The target is a bacterial transcriptional regulator of the MarR family, annotated as EPS-associated. The binding site is mostly helical, with some neighbouring strand residues, and a 71-residue minibinder lies against it.

Target sequence: MSNQELEYRALKILEQRPNLTQRQLAEELGVSLGKTHYLVKSFIDVGWIKLDNFQRSDNKWGYMYLLTPMGLVEKAAITSRFLVRKKQEYTQLQKEIVQLQEEVYQQKHLK

Starting binder sequence: DPEAERPALEALRAVARHAERYPYTREDFSFIAAGFVRLLREAGLSPETRRRVLRRLRRLFRSIERRQRRR

A model of the two together, with the target as the first chain:
């Protein structure tokens, strides 16, 4: 998994579930807790997320990983690049399938 | 290409939802606008489509500002 793909998945999960623990996030991403901690710290350092301690309704310790406007736009940019790459891969696969179909046809009709 | 503009349209909806819980500053609006320009250019969208998305973003910003000024 590329680093950008990991960043995208983490930001998407946090956008949907901002009160997720780092352990839960690590499980969802399929990476170690240490890697997850580094990732979350880097997001905070670059300003893509921040901690918000105001999301408590009872006496539980609670904080949320809130996407900043910067993080939201960077997630969208990664999504757009990912889509472009996937479309290029799809187009290439279509070309390869056509070439294989022609080879199969020629094998059946070669004398 | 309708699929090429989909991430930008989803980003507009995401900004609208996000602004319900996050108070945007003028710096935030400027940052998002610059990010949309970059995103739309990288997606290879036509100039017409880029202008259309940016007009929607500008309307959204005005809506967010009005809501945030309410007490």
């Amino acid at each position: 998994m590329s680093n950008q793909e990991l960043e995208y998945r983490a930001l998407k999960i946090l956008e949907q579930r901002p009160n997720l623990t780092q352990r839960q996030l690590a499980e969802e991403l399929g990476v170690s807790l240490g890697k997850t901690h580094y990732l979350v710290k880097s997001f905070i350092d670059v300003g893509w997320i921040k901690l918000d301690n105001f999301q408590r309704s009872d006496n539980k310790w609670g904080y949320m990983y809130l996407l900043t406007p910067m993080g939201l736009v960077e997630k969208a940019a990664i999504t757009s690049r990912f889509l472009v790459r996937k479309k290029q891969e799809y187009t290439q696969l279509q070309k390869e399938i056509v070439q294989l179909q022609e080879e199969v046809y020629q094998q059946k009709h070669l004398k | 290409d309708p699929e090429a503009e989909r991430p930008a349209l989803e980003a507009l909806r995401a900004v609208a939802r996000h602004a319900e819980r996050y108070p945007y500053t003028r710096e935030d609006f400027s940052f998002i606008a610059a990010g949309f320009v970059r995103l739309l250019r990288e997606a290879g969208l036509s100039p017409e489509t880029r202008r259309r998305v940016l007009r929607r973003l500008r309307r959204l910003f005005r809506s967010i500002e009005r809501r945030q000024r309410r007490r």

The site runs from target L66, P69 and M70, across L72, V73, A76 and A77, to S80 and L83, with charged E74, R81 and K87 alongside. The binder covers it with two helices and nearby loop residues. Nothing here has been assayed: all structures and effects on binding are predicted by a model. Each mutant is built on and compared with the reference, the best design so far. Mutations always refer to the binder.

## Mutant 1: Y24V+F31Q

Y24V+F31Q is a predicted improvement on the starting design. Binder Y24, in the loop, rests against target P69, whereas valine makes no lasting contact. On helix 2, Q31 touches target M70 as the phenylalanine did, so that contact needs no aromatic ring.

Elsewhere, binder P7 gains target A76, R17 forms a salt bridge with target E15, and Y22 shifts from target K50 and P69 to L66. Binder H18 loses its hydrogen bond to the backbone of target L67. The benefit may come from this resettling, and the mutant becomes the reference.

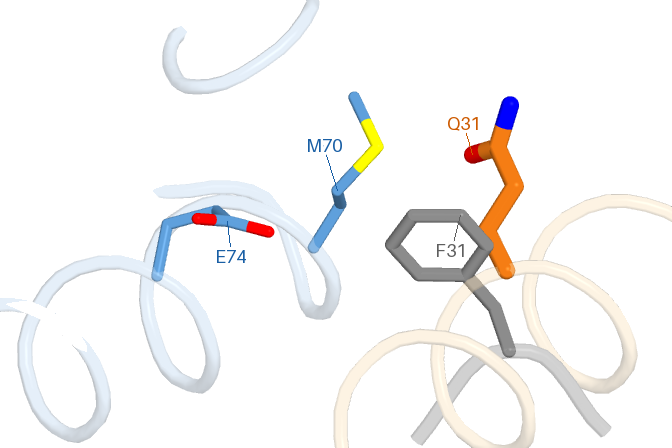
F31Q beside target M70 and E74, with the old side chain gray, the new one orange and target residues blue. These views use one predicted model apiece and draw its polar contacts as dashes; some don't hold up in repeat predictions, and the text doesn't count them.

## Mutant 2: Q31M+I32D

Predicted affinity for Q31M+I32D is severely compromised. In the reference, binder Q31 meets target M70 and I32 meets target P69, but the mutant cannot be placed reliably on the target. Aspartate is the likelier cause, since a charge is costly to bury against a nonpolar surface. The reference stands.

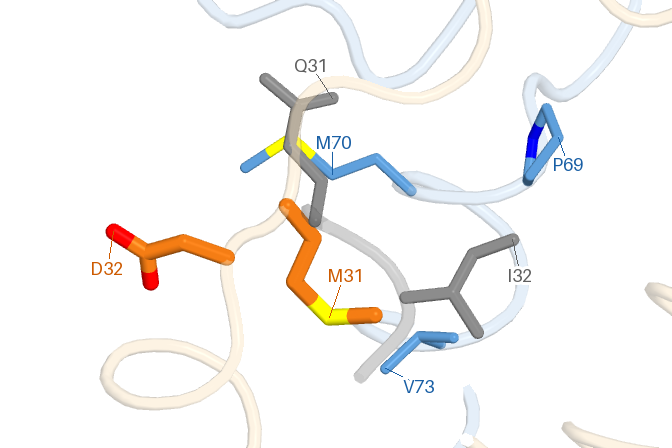
Q31M+I32D with target P69, M70 and V73.

## Mutant 3: A14I+F36M

A14I+F36M is computed to be strongly destabilizing for binding. Binder A14 on helix 1 lies against target L72, and F36 on helix 2 against target V73. No dependable binding mode is found once both change. A branched isoleucine may be too large for the alanine's space, although the pair cannot establish this. Neither mutation is carried forward.

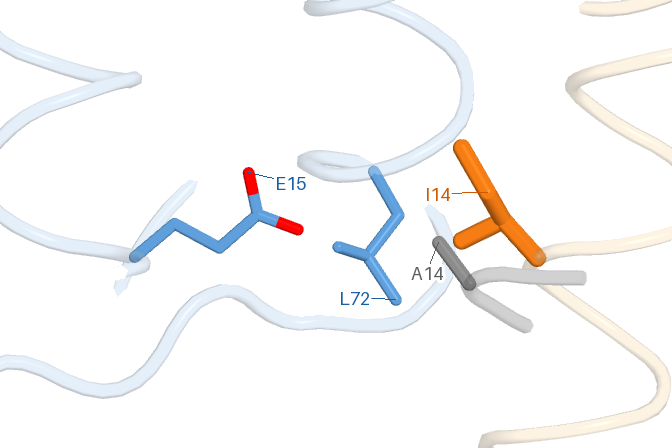
A14I with target E15 and L72.

## Mutant 4: A11P+F36Y

A11P+F36Y probably leaves the binder holding the target far less tightly. The original A11 only grazes target L72 and A76, and F36 contacts target V73; the mutant's position on the target is uncertain. Proline lacks the amide hydrogen that a helix needs and may distort helix 1, while tyrosine brings a hydroxyl to a nonpolar contact. Either could be responsible, and both are dropped.

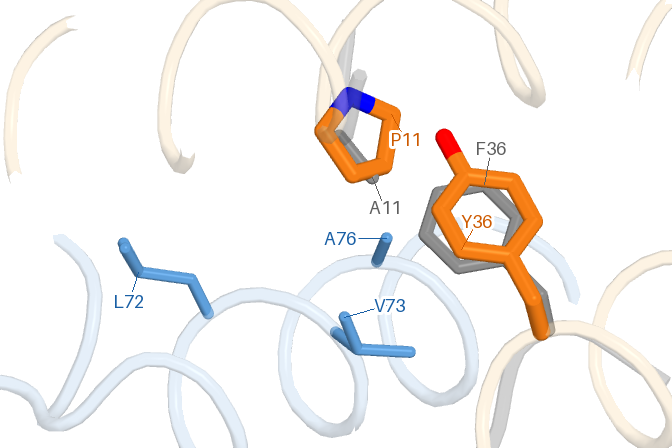
A11P+F36Y with target L72, V73 and A76.

## Mutant 5: A11R+I32L

A11R+I32L makes predicted binding much weaker and is discarded. Again no trustworthy complex emerges. Arginine puts a long, charged side chain where a methyl group faced target L72 and A76, and leucine alters the shape presented to target P69. Both substitutions tried at position 11 accompany large losses, which suggests that alanine suits it despite its light contact, though each has a second mutation beside it.

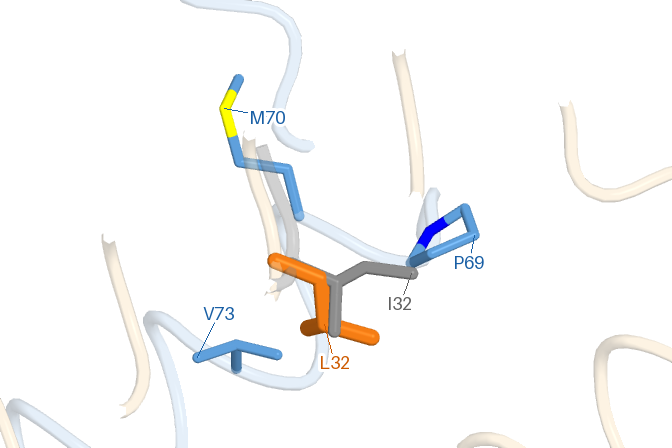
I32L near target P69, M70 and V73, with the mutant laid onto the reference's pose.

## Mutant 6: E42Q+A43E

The E42Q+A43E form is predicted to grip the target less tightly. Binder E42 on helix 2 forms a salt bridge with target R81. Glutamine instead touches target A77 and hydrogen-bonds to its backbone and to target S80. Binder A43 brushes target S80 and V84, while E43 keeps no regular contact.

The salt bridges from binder D1 to target K87 and from R17 to target E15 also disappear. New hydrogen bonds apparently do not repay the lost charge pairs, and the reference is kept.

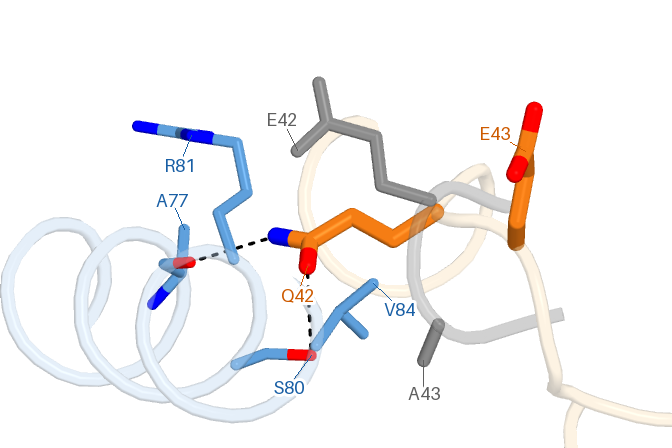
E42Q+A43E with target A77, S80, R81 and V84.

## Mutant 7: A14E+E42A

A14E+E42A is a large predicted regression from the reference. Binder E14 still touches target L72, but places its negative charge near target E15. A42 only skims the surface where glutamate paired with target R81. The R17 bridge to target E15 is lost too, as are the contacts of binder P7 with target A76 and D28 with target P69. Adding a repulsion while removing attractions plausibly explains the loss, and the mutant is set aside.

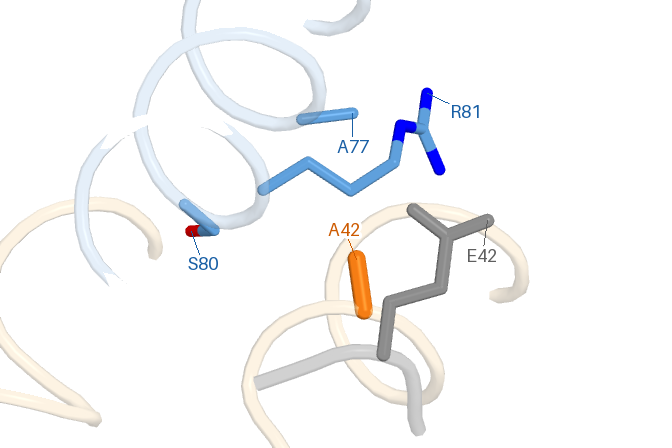
E42A with target A77, S80 and R81.

## Mutant 8: H18Y+F36M

Predicted affinity for H18Y+F36M is improved. On helix 1, binder H18 touches target P69 and L72. The longer tyrosine lies against target L66 and P69 and hydrogen-bonds to target K50, a good match for a nonpolar patch with a polar edge. M36 makes lighter contact with target V73 than phenylalanine did, and binder L39 gains target S80.

The contacts point to tyrosine as the source of the gain, without proving it. Since F36M is tolerated here, A14I becomes the stronger suspect in mutant 3. Both mutations enter the reference.

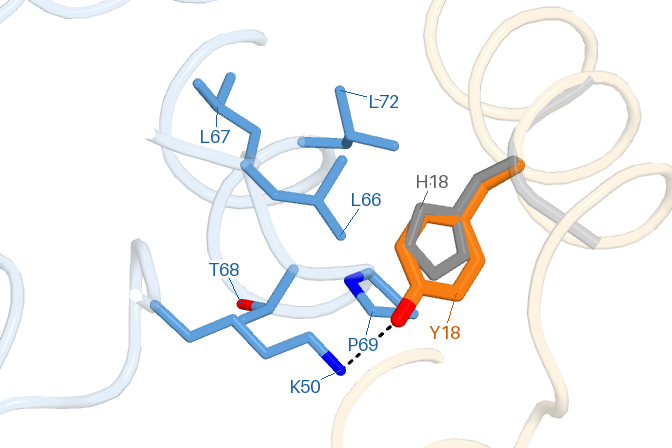
H18Y with target K50, L66, L67, T68, P69 and L72.

## Mutant 9: E3H+Y18F

E3H+Y18F is computed to destabilize binding. Binder F18 keeps the ring contacts with target L66 and P69 but has no hydroxyl to offer target K50. Near the start of helix 1, H3 gives up the faint contacts of E3 with target L83 and K87. The result is consistent with a useful tyrosine hydroxyl, though the lost glutamate may contribute. The reference is unchanged.

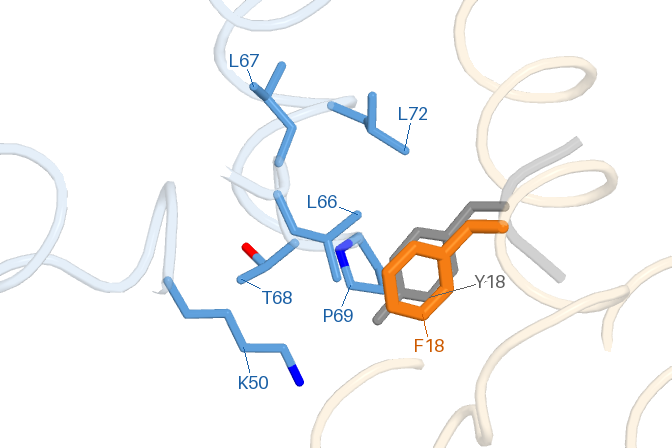
Y18F with target K50, L66, L67, T68, P69 and L72.

## Mutant 10: E3K+R38Y

E3K+R38Y probably loosens the binder's hold on the target. Binder R38 on helix 2 pairs with target E74, although it also sits near the like charge of target R81. Tyrosine loses the bridge and merely grazes R81. Binder K3 brushes only target L83, and L39 loses target S80. The bridge seems worth its neighbouring repulsion, but placing lysine near target K87 may also carry a cost. Neither mutation is kept.

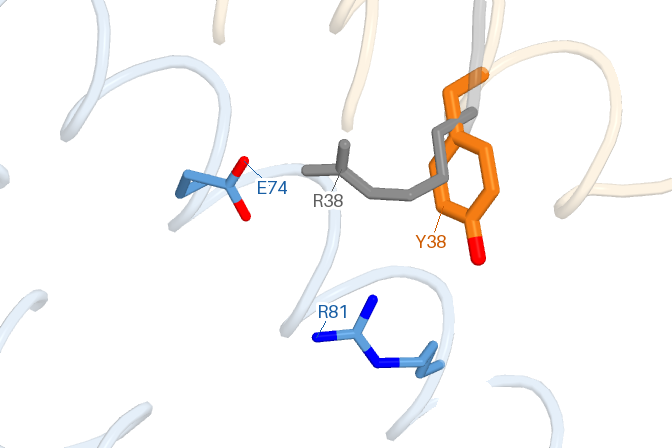
R38Y with target E74 and R81.

## Mutant 11: E3F+L39I

E3F+L39I makes predicted binding about the same. Binder F3 has only a glancing contact with target L83 and, unlike E3, none with K87. On helix 2, I39 retains the leucine's contacts with target A76 and A77 but not S80, and binder P7 loses target A76. Both positions appear to have some latitude, which also points toward position 18 as the cause of the loss in mutant 9. The reference stays.

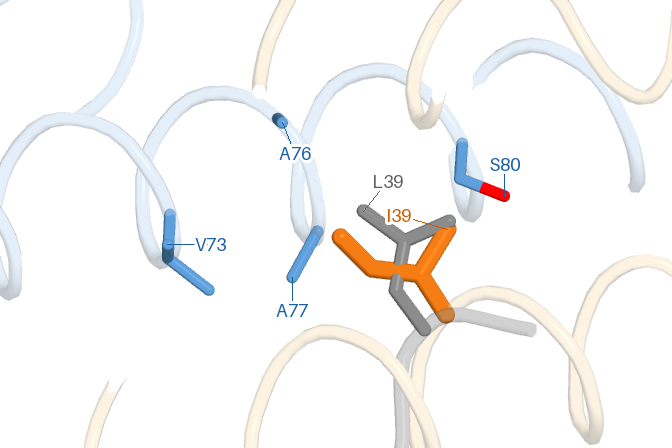
L39I with target V73, A76, A77 and S80.

## Mutant 12: E3D+Y18N

The E3D+Y18N form is expected to grip the target far less tightly. Binder D3 gains a salt bridge with target K87, which E3 only brushed. The short N18, however, touches target L72 in place of the tyrosine's partners K50, L66 and P69, and binder I32 loses target V73. As this loss exceeds that of the phenylalanine mutant, the ring at position 18 probably matters in addition to the hydroxyl. The mutant is dropped.

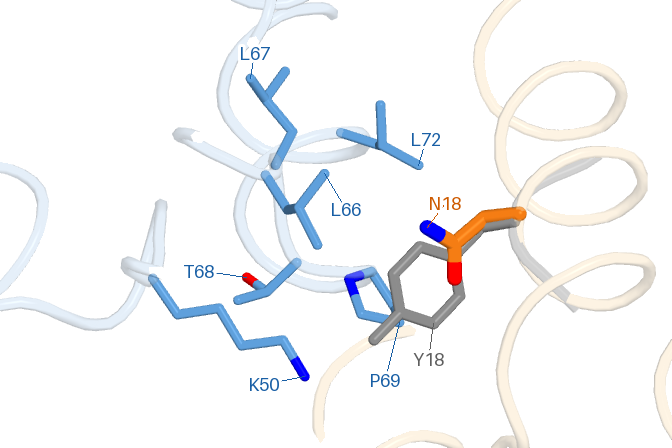
Y18N with target K50, L66, L67, T68, P69 and L72.

## Mutant 13: V15L+D28V

V15L+D28V is a predicted regression from the reference, which is retained. On helix 1, binder V15 lightly touches target L72, whereas leucine reaches target P69. On helix 2, V28 meets target P69 just as aspartate did. These contacts do not explain the loss, but extra nonpolar material around P69 evidently guarantees no gain.

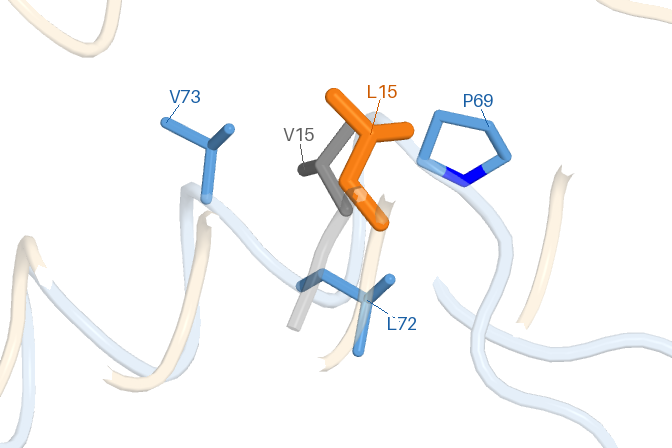
V15L with target P69, L72 and V73.

## Mutant 14: P7I+L39F

Predicted affinity for P7I+L39F is improved. Both positions keep their partners: binder I7 lies against target A76, T79 and S80, and F39 against target A76, A77 and S80. Binder E3 now sits firmly against target L83, and V15 against target L72.

These small target side chains leave a shallow surface that larger hydrophobic groups may fill better, and removing proline may also regularize helix 1. The two effects cannot be separated, and both mutations join the reference.

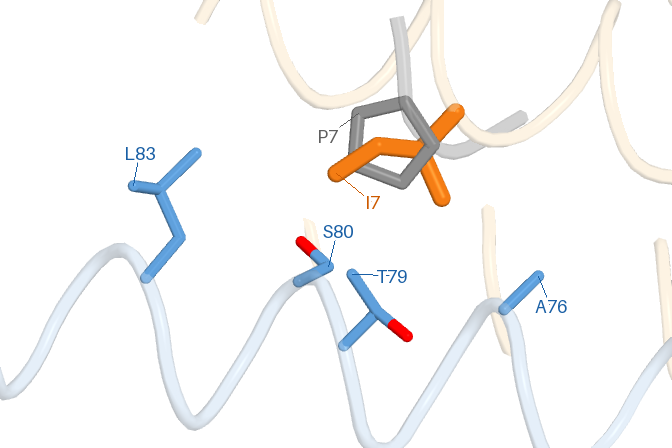
P7I with target A76, T79, S80 and L83.

## Mutant 15: L12I+R41K

L12I+R41K is computed to be neutral for binding. Neither binder position, 12 on helix 1 or 41 on helix 2, has a persistent target contact before or after. Conservative exchanges away from the interface would be expected to matter little, and the reference remains.

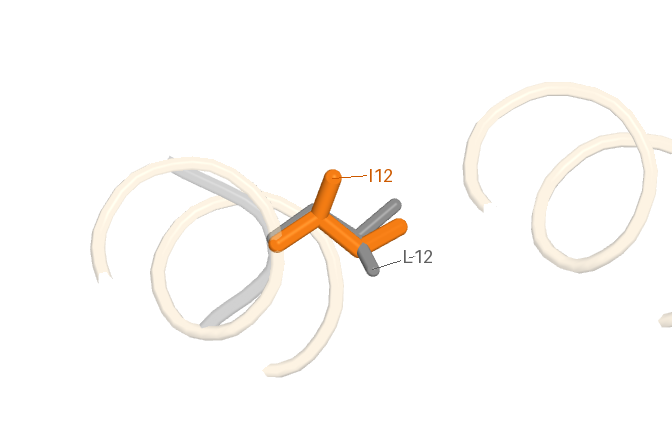
L12I, with no target residue close enough to be drawn.

## Mutant 16: I7L+G35Y

I7L+G35Y probably leaves the binder holding the target about as tightly. Binder L7 keeps target T79 and S80 but loses A76. On helix 2, G35 scarcely meets target V73 and E74, while tyrosine contacts both, reaches target M70 and W48, and hydrogen-bonds to W48. Binder I32 loses target V73. The gains and losses may cancel, and the mutant is not adopted.

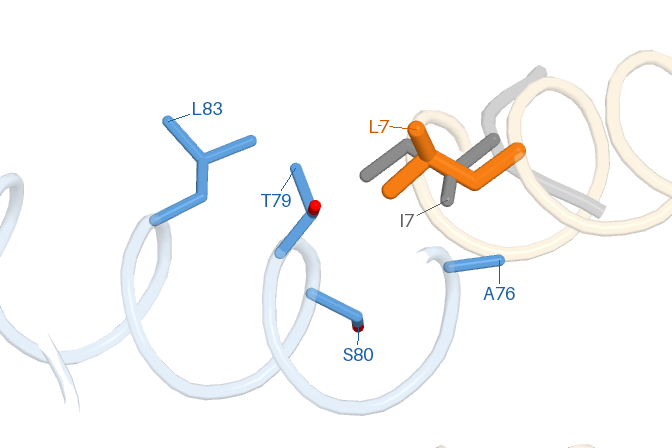
I7L with target A76, T79, S80 and L83.

## The resulting design

The best design is mutant 14, which carries P7I+H18Y+Y24V+F31Q+F36M+L39F. It is predicted to bind far better than the start, with a confidently modelled interface.

Final binder sequence: DPEAERIALEALRAVARYAERYPVTREDFSQIAAGMVRFLREAGLSPETRRRVLRRLRRLFRSIERRQRRR

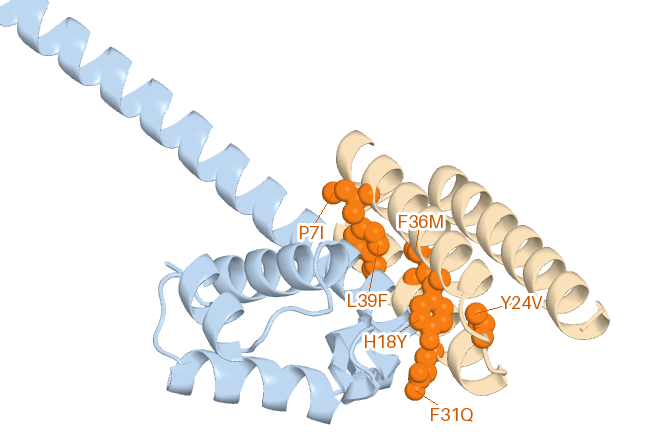
The whole final complex, with the target pale blue, the binder pale orange and side chains that differ from the start as orange spheres.

## What this target wants

The predictions favor a nonpolar core with charge pairs at its rim. Binder position 18 prefers an aromatic ring against target L66 and P69, and tyrosine does best of those tried, although its hydrogen bond to target K50 is not evident in the final model. Sizeable hydrophobic residues at 7 and 39, isoleucine and phenylalanine together, cover target A76, A77, T79 and S80. Binder A14 and V15 meet target L72, and I32 spans target P69 and V73, supported by D28 at P69 and Q31 at M70.

At the rim, the models favor a positive residue at binder 38 for target E74 and a negative one at 42 for target R81. Binder D1 and E3 pair with target K87, though position 3 appears more forgiving.

Because every mutant carries two changes, the cautions are inferences. The predictions argue against replacing the small alanines at 11 and 14, exchanging I32 (especially for a charged residue), removing the ring at 18, or breaking the salt bridges at 38 and 42.